# A two-helix minibinder against a bacterial DUF1569 protein

The surface this binder covers, on a bacterial DUF1569 domain-containing protein, has two parts: a hydrophobic helical stretch and neighbouring loops rich in proline and basic residues.

Target sequence: MHNLAELSMGQVNTRTAAHRSLRFESLDALDAELDRIESALAAGGLRTTGNWTVGQIGEHLGKFVRCSYDGFEGGPPWPVRVVFSALFKRLALGDGPVPRGIRLPKKAASLLPGPAVDNREGLKMLRRQLARIRAGEPMLQKSPIFGALTHKQWVHLHLKHAAMHLGFVAYPAQV

Starting binder, 64 residues: MTLEEKEIALLKKFLKDVRKALRKYAKYSKSSGYSFDDLIDELMDILEYYSDRFDEIEEADKAQ

A model of the two together, with the target as the first chain:
Amino acid sequence: MHNLAELSMGQVNTRTAAHRSLRFESLDALDAELDRIESALAAGGLRTTGNWTVGQIGEHLGKFVRCSYDGFEGGPPWPVRVVFSALFKRLALGDGPVPRGIRLPKKAASLLPGPAVDNREGLKMLRRQLARIRAGEPMLQKSPIFGALTHKQWVHLHLKHAAMHLGFVAYPAQV
Amino acid sequence: MTLEEKEIALLKKFLKDVRKALRKYAKYSKSSGYSFDDLIDELMDILEYYSDRFDEIEEADKAQ
């Protein structure tokens, strides 16, 4: 059981851990990667190189998408939010990857995955929220950090966010 | 110091530290001494530190 509030001096340093440089150009590309992950889970041998399991990644990503529909709980103090947005909003909305050094604020604990998340259940949580995007349901909530975003900007951020976290998923060795 | 005075003083320190990190990157980024990844790490450390400091002021005020 891993509680991510217990940052790990004795666990994996996510800055130096093995990490795939993923890029999802569309929701279909993300769905395809999730299909590969589900097949590998069924076959066995899938592992993660970071501090979260596949289920925890799925739950975290799903929670983030859900909040873009239903609202975020909390956020950093306003002076920190303003400076964070000034520094990073353009990077977040641009074409480049999310830097691995970006971390959740402590107040965002509700976005952290639970300590024991079944892999299939975590992926179901994510798939459920992605289905809302696919159905055309607009994401109207403000980002607690970046403020108002369009639906397209939210989709873009969710794809980049998924790419960053799913980069820690490692398939069994195969040429 | 009043709550407002504490917040203003903390904000000045926060902005000073952010500005210092940005100037360091601007000055040394083309040399081998300070990469973009180093800047991101330093900025995140600054943001986290000051997030905690602002929260502490707010929590201390509520306790009174």

The target's helical stretch presents W78, P79, V80, V83, F84, L87, F88 and L91. Its loops contribute R15, P76, P77, P99, R100 and I102 through K107. The binder's second helix spans both parts, while its first meets the helical stretch. Every substitution is in the binder, and each step starts from the best design so far. All structures and binding effects here are computed predictions, not experimental findings.

## 1. E48A and S51Q

In helix 2, E48 forms a salt bridge with target R103, and S51 rests against target V80. The predicted verdict on E48A with S51Q is strongly detrimental, so the starting design stays.

A48 touches R103 but cannot pair with its charge. Q51 reaches target P76, P77 and P105, while binder V18 and L22 lose their contacts. The missing salt bridge is a plausible cost, though the substitutions are not separated.

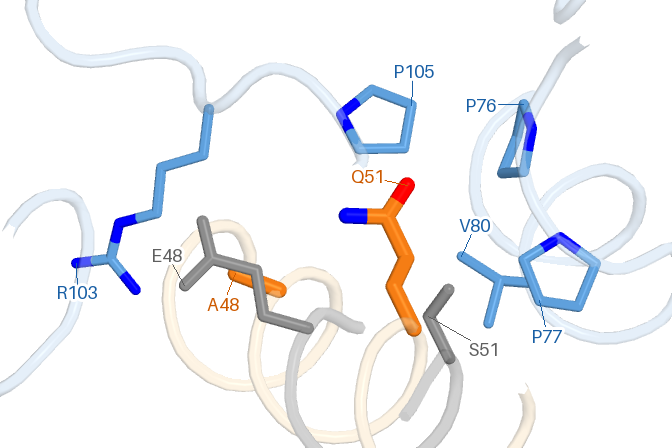
S51Q and E48A near target P76, P77, V80, R103 and P105, with old side chains gray, new ones orange and target residues blue. Each close-up shows one of several predicted models, with close polar atoms joined by dashes; the text counts only contacts that most of the models share.

## 2. F14W and L22F

In helix 1, F14 lies against target V80 and V83, and L22 against L87. With F14W and L22F in place, the binder is predicted to fall far behind the starting design, and both are dropped.

No reliable bound arrangement emerges. Both side chains grow, so crowding against the target helix is possible.

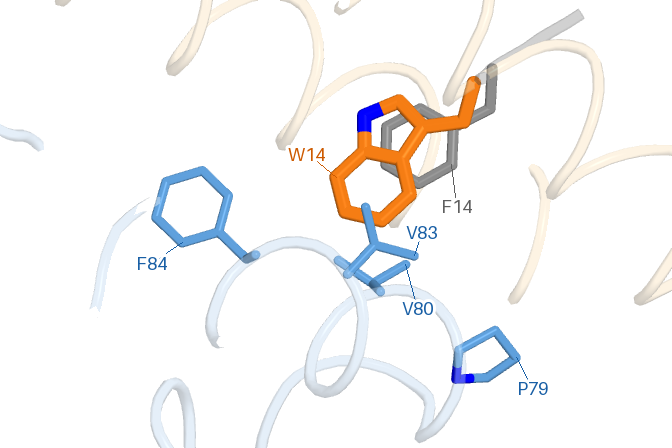
F14W beside target P79, V80, V83 and F84.

## 3. L11E and E48K

L11E changes a helix 1 leucine that grazes target P79, and E48K reverses the charge paired with target R103. Predicted binding is much weaker than at the start, and neither is kept.

The complex is too uncertain to yield contacts. Lysine could repel R103, and glutamate may suit a nonpolar neighbourhood poorly.

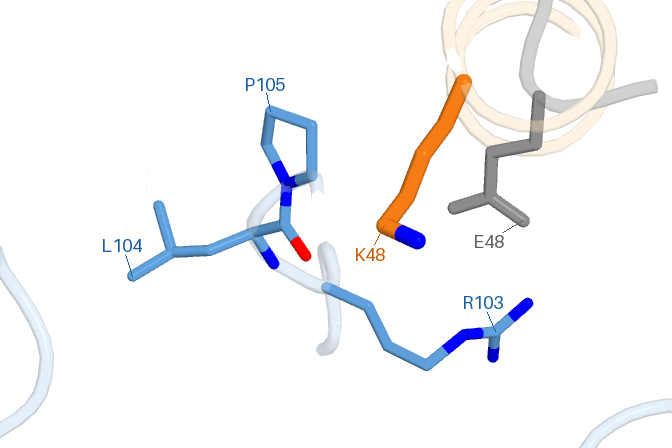
E48K with target R103, L104 and P105.

## 4. F14L and V18L

F14L and V18L alter neighbours on helix 1 that touch target V80 and V83, and V83 and L87, respectively. The modelled effect is inconsequential, and the starting design remains.

L14 keeps only V83, while L18 keeps both partners. Binder L47 gains V83 as L22 loses L87, suggesting an even exchange of hydrophobic packing.

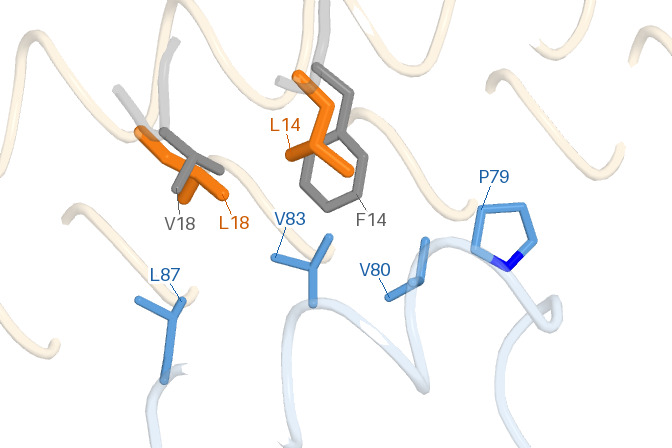
V18L and F14L against target P79, V80, V83 and L87.

## 5. D41Y and S51Q

In helix 2, D41 makes a salt bridge with target R15, and S51 touches V80. With D41Y and S51Q, the binder is predicted to outbind the starting design and becomes the best design so far.

Y41 lies against target R15 and P99 and hydrogen-bonds to the R100 backbone, while binder D45 takes over the salt bridge. Q51 meets target P77 and P105. Binder F36 gains L91, although helix 1 loses some packing. Broader coverage of the loops may explain the gain, and S51Q alone now seems an unlikely cause of the loss in step 1.

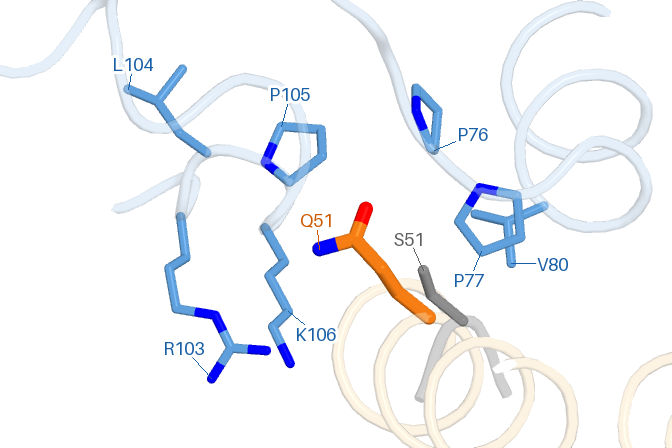
S51Q among target P76, P77, V80 and R103 through K106.

## 6. F36M and L43Y

F36M replaces the helix 2 ring resting on target L91, and L43Y the leucine against L87 and F88. Expected binding drops far below that of the best design so far, so both are discarded.

The binder finds no dependable placement. Tyrosine may force bulk and a hydroxyl into a tight nonpolar site, or the ring at 36 may be missed.

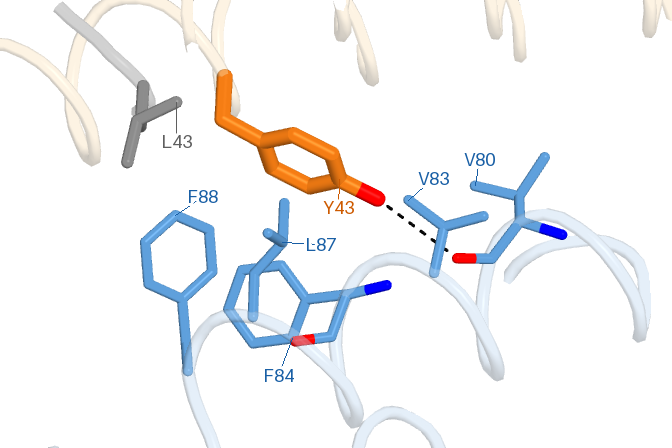
L43Y facing target V80, V83, F84, L87 and F88.

## 7. L22R, E48D and E59N

L22 only brushes target L87, while E48 and E59 in helix 2 form salt bridges with R103 and K106. The combination of L22R, E48D and E59N is predicted to be very damaging and is set aside.

R22 remains marginal, and neither D48 nor N59 holds a steady contact. Binder D55 gains a bridge to target K107, but D45 loses R15. Aspartate keeps the charge at 48 yet may be too short to deliver it.

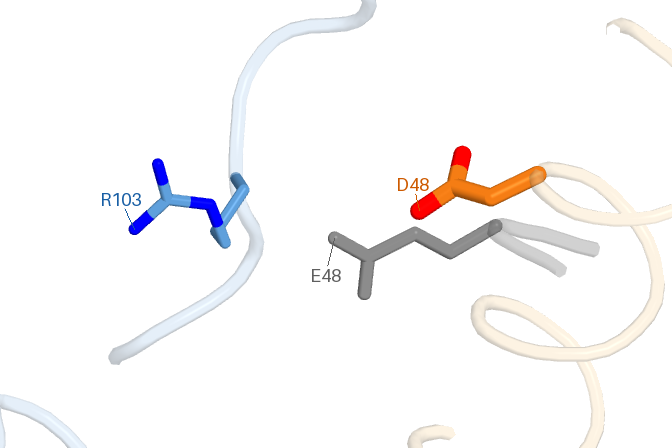
E48D and target R103.

## 8. M44L and D55E

In helix 2, M44 contacts target P99 and I102, while D55 skims P77 and K106. Carrying M44L and D55E, the binder is predicted to surpass the best design so far and replaces it.

L44 adds target F84 and F88 to its partners, joining the helical stretch to the loop. E55 settles against P77 and K106 and hydrogen-bonds to the K106 backbone, while binder Q51 gives up P77. Leucine's branched shape and glutamate's reach could both contribute.

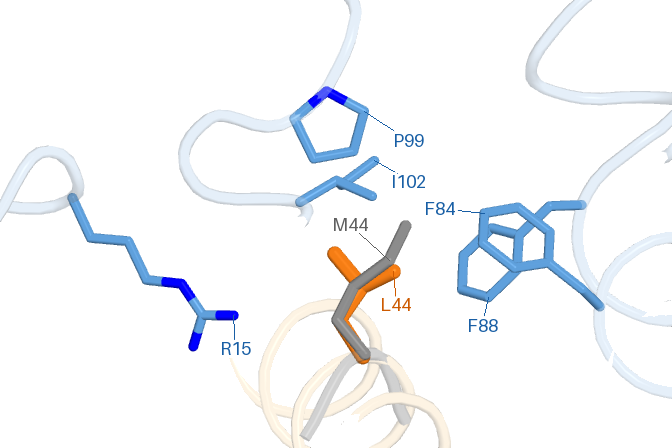
M44L among target R15, F84, F88, P99 and I102.

## 9. L10E, F14L and L39H

F14 touches target V80 and V83, whereas L10 in helix 1 and L39 in helix 2 have no lasting target partner. With L10E, F14L and L39H, modelled binding is far poorer, and none advances.

No credible complex results. F14L was tolerated in step 4, so suspicion falls on the two polar replacements, which might disturb the binder's own packing.

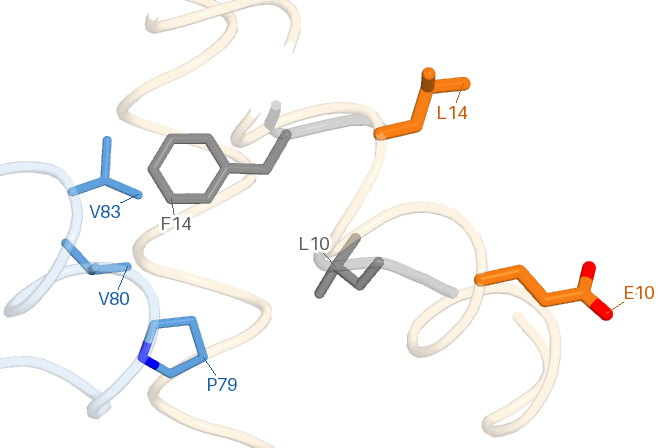
F14L and L10E near target P79, V80 and V83, with the variant laid onto the earlier design's pose.

## 10. Y41F and D52S

Y41F removes the hydroxyl from the ring that meets target R15, P99 and the R100 backbone. D52S removes a helix 2 acid bridged to R103. The pair is predicted to be detrimental and is not retained.

F41 touches only R15. S52 hydrogen-bonds to R103, and binder E55 picks up a salt bridge there. Losing the backbone hydrogen bond may loosen the ring, though the lost charge could also matter.

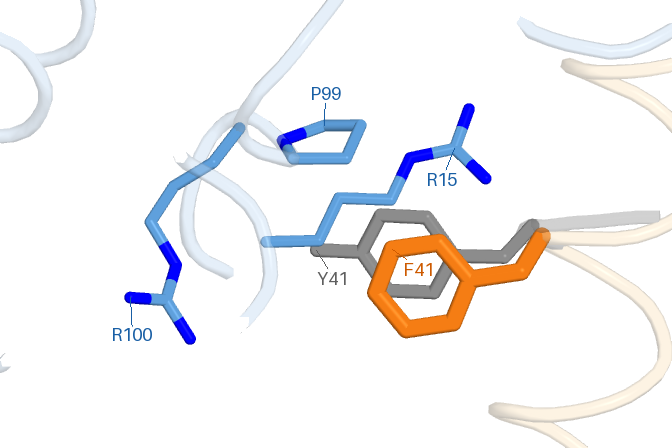
Y41F beside target R15, P99 and R100.

## 11. F14L, K27R and D37Q

F14 again starts against target V80 and V83, while K27 in helix 1 and D37 in helix 2 make no steady target contact. With F14L, K27R and D37Q, the binder is expected to outperform the best design so far, and all three carry forward.

L14 touches only V83, and R27 and Q37 engage no target residue consistently. The contacts do not explain the gain.

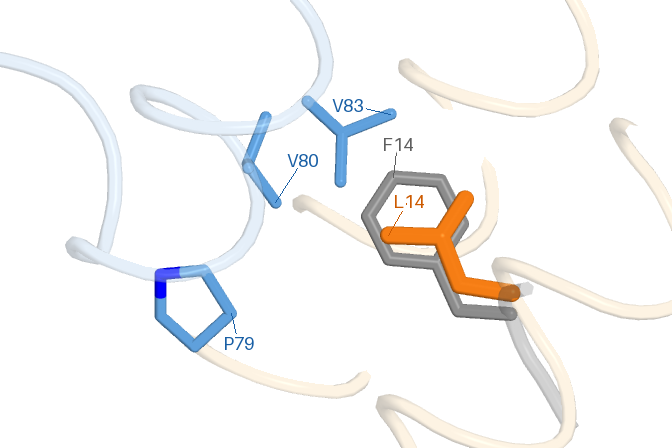
F14L near target P79, V80 and V83.

## 12. Q51S and E55D

Q51S and E55D restore two starting residues. Q51 currently touches target V80 and P105, and E55 holds P77 and K106. Predicted binding falls sharply, so the longer side chains stay.

S51 retains only V80. D55 bridges to target K107 but lacks the packing and backbone hydrogen bond, and binder D52 loses its bridge to R103 as D45 gains one. Reach toward the loop appears valuable at one or both positions.

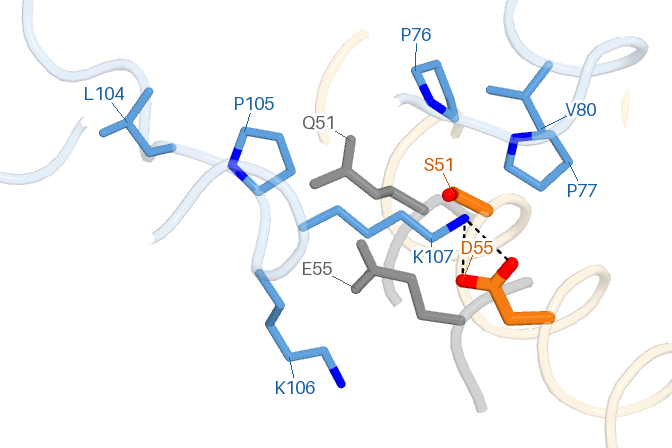
Q51S and E55D with target P76, P77, V80 and L104 through K107.

## 13. E4K and Q51M

E4K reverses a helix 1 charge with no regular target partner, and Q51M changes the residue against target V80 and P105. The predicted effect is negligible, and the best design so far stands.

M51 keeps both contacts and K4 makes none, suggesting that length matters more than an amide at 51.

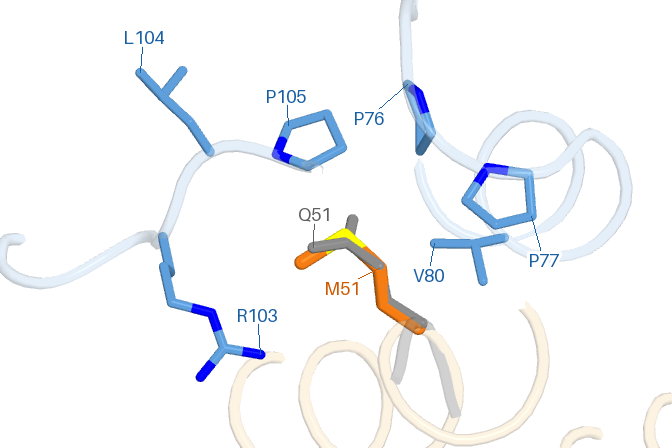
Q51M among target P76, P77, V80 and R103 through P105.

## 14. V18A, F54W and E58M

V18 touches target L87. In helix 2, F54 covers P77, P79 and V80, and E58 pairs with K107. With V18A, F54W and E58M, the binder is predicted to underperform the best design so far, which is kept.

A18 and M58 lose their partners. W54 trades target V80 for W78, and binder E55 loses P77. New packing from binder L11, L47 and Q51 apparently fails to compensate.

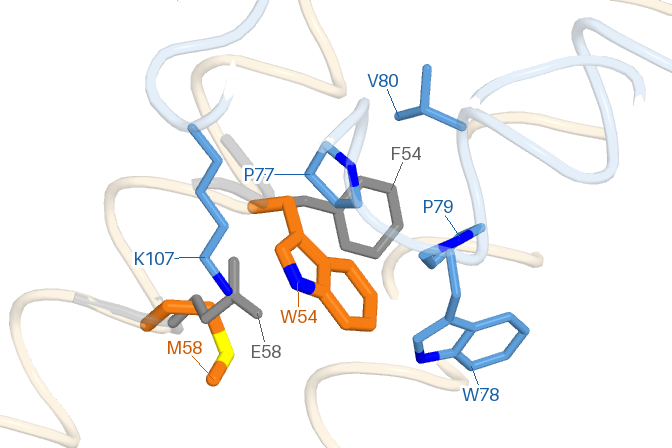
F54W and E58M with target P77, W78, P79, V80 and K107.

## 15. E7L and L11D

Early in helix 1, E7 hydrogen-bonds to target W78, and L11 lightly touches W78, P79 and V83. Modelled binding with E7L and L11D is far weaker, and both are rejected.

The binder's position becomes uncertain. Leucine cannot make E7's hydrogen bond. As in step 3, an acid at 11 accompanies a large loss, hinting that this position should stay nonpolar, though it never changes alone.

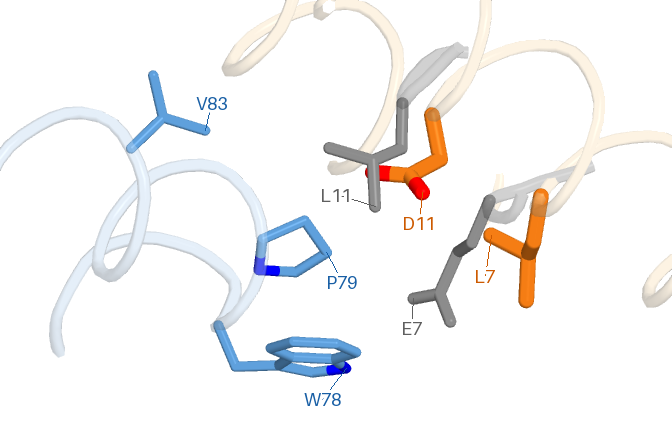
L11D and E7L near target W78, P79 and V83.

## 16. L14H and D45T

L14 rests on target V83, and D45 in helix 2 pairs with target R15. The computed verdict on L14H with D45T is detrimental, so neither stays.

H14 still touches V83, and T45 hydrogen-bonds to R15. The partners persist, but a polar ring probably suits valine less well, and a neutral hydroxyl gives up the charge attraction.

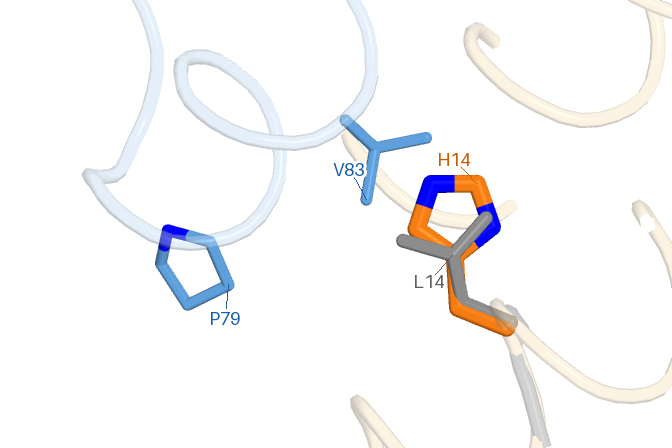
L14H beside target P79 and V83.

## 17. L47E and E48W

In the middle of helix 2, L47 sits against target V83, F84 and F88, and E48 bridges to R103. With L47E and E48W, the binder is predicted to trail the best design so far, and the pair is dropped.

W48 spreads over target R15, G101, I102 and R103, with a backbone hydrogen bond to R103. E47 lies against V80 and F84, while binder L43 loses L87 and L44 loses F84. A charge in the hydrophobic patch and the missing salt bridge likely outweigh tryptophan's added coverage.

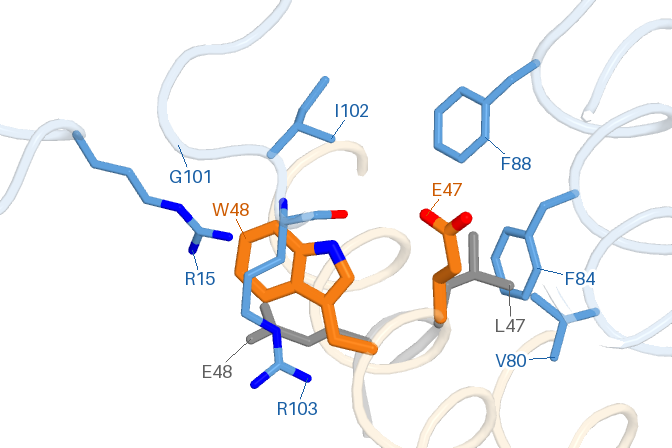
L47E and E48W with target R15, V80, F84, F88 and G101 through R103.

## 18. L10E and L22F

L10E and L22F change helix 1 leucines that now lack steady target contacts. Predicted binding matches that of the best design so far, which is unchanged.

F22 reaches target L87, E10 stays uninvolved, and binder L11 and Q51 gain contacts to no evident benefit. Tolerance here points toward F14W in step 2 and L39H in step 9, although the surrounding sequence differs.

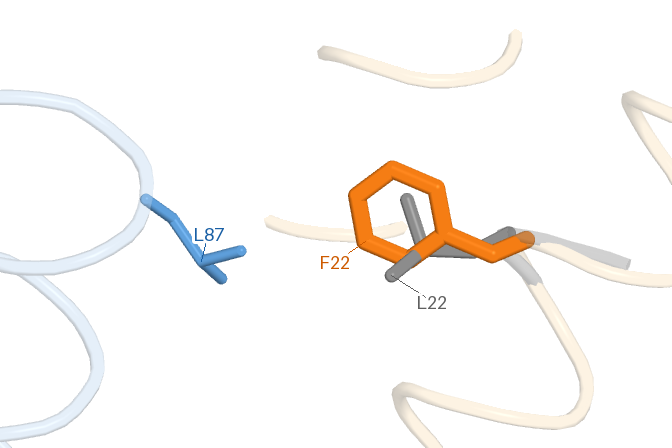
L22F and target L87.

## 19. I8L and Y28E

I8L and Y28E also alter helix 1 residues without persistent target partners. The predicted effect is inconsequential, and neither is adopted.

L8 and E28 likewise make no steady contact, which probably explains the indifference.

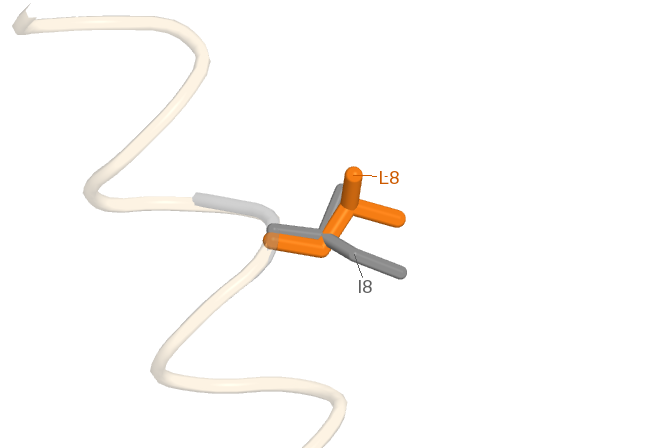
I8L, with no target residue close enough to be drawn.

## What the predictions favor

The best design overall comes from step 11 and carries F14L, K27R, D37Q, D41Y, M44L, S51Q and D55E. It is predicted to bind far better than the start, with a confidently modelled interface.

Final binder: MTLEEKEIALLKKLLKDVRKALRKYARYSKSSGYSFQDLIYELLDILEYYQDRFEEIEEADKAQ

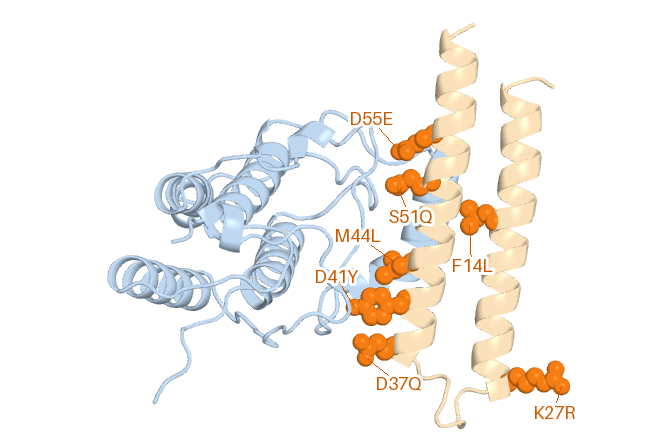
The final complex, with the target pale blue, the binder pale orange and side chains that differ from the start as orange spheres.

Because substitutions came in groups, individual preferences remain inferences. The predictions favor a nonpolar face against the target helix: leucines at binder positions 43, 44 and 47 over L87, F84 and F88, flanked by F36, I40 and F54 and supported by L14 and V18.

Toward the target loops, they favor reach and polar pairing: tyrosine at 41 for the R100 backbone, glutamine or methionine at 51 for V80 and P105, and glutamate at 55 for the K106 backbone. Acids at binder positions 45, 48, 52 and 58 meet target R15, R103 and K107, with glutamate preferred at 48, and binder E7 engages W78.

They argue against acids at binder positions 11 and 47, histidine at 14 or 39, tryptophan at 14, tyrosine at 43, and shortening or neutralising the side chains that reach the basic loops.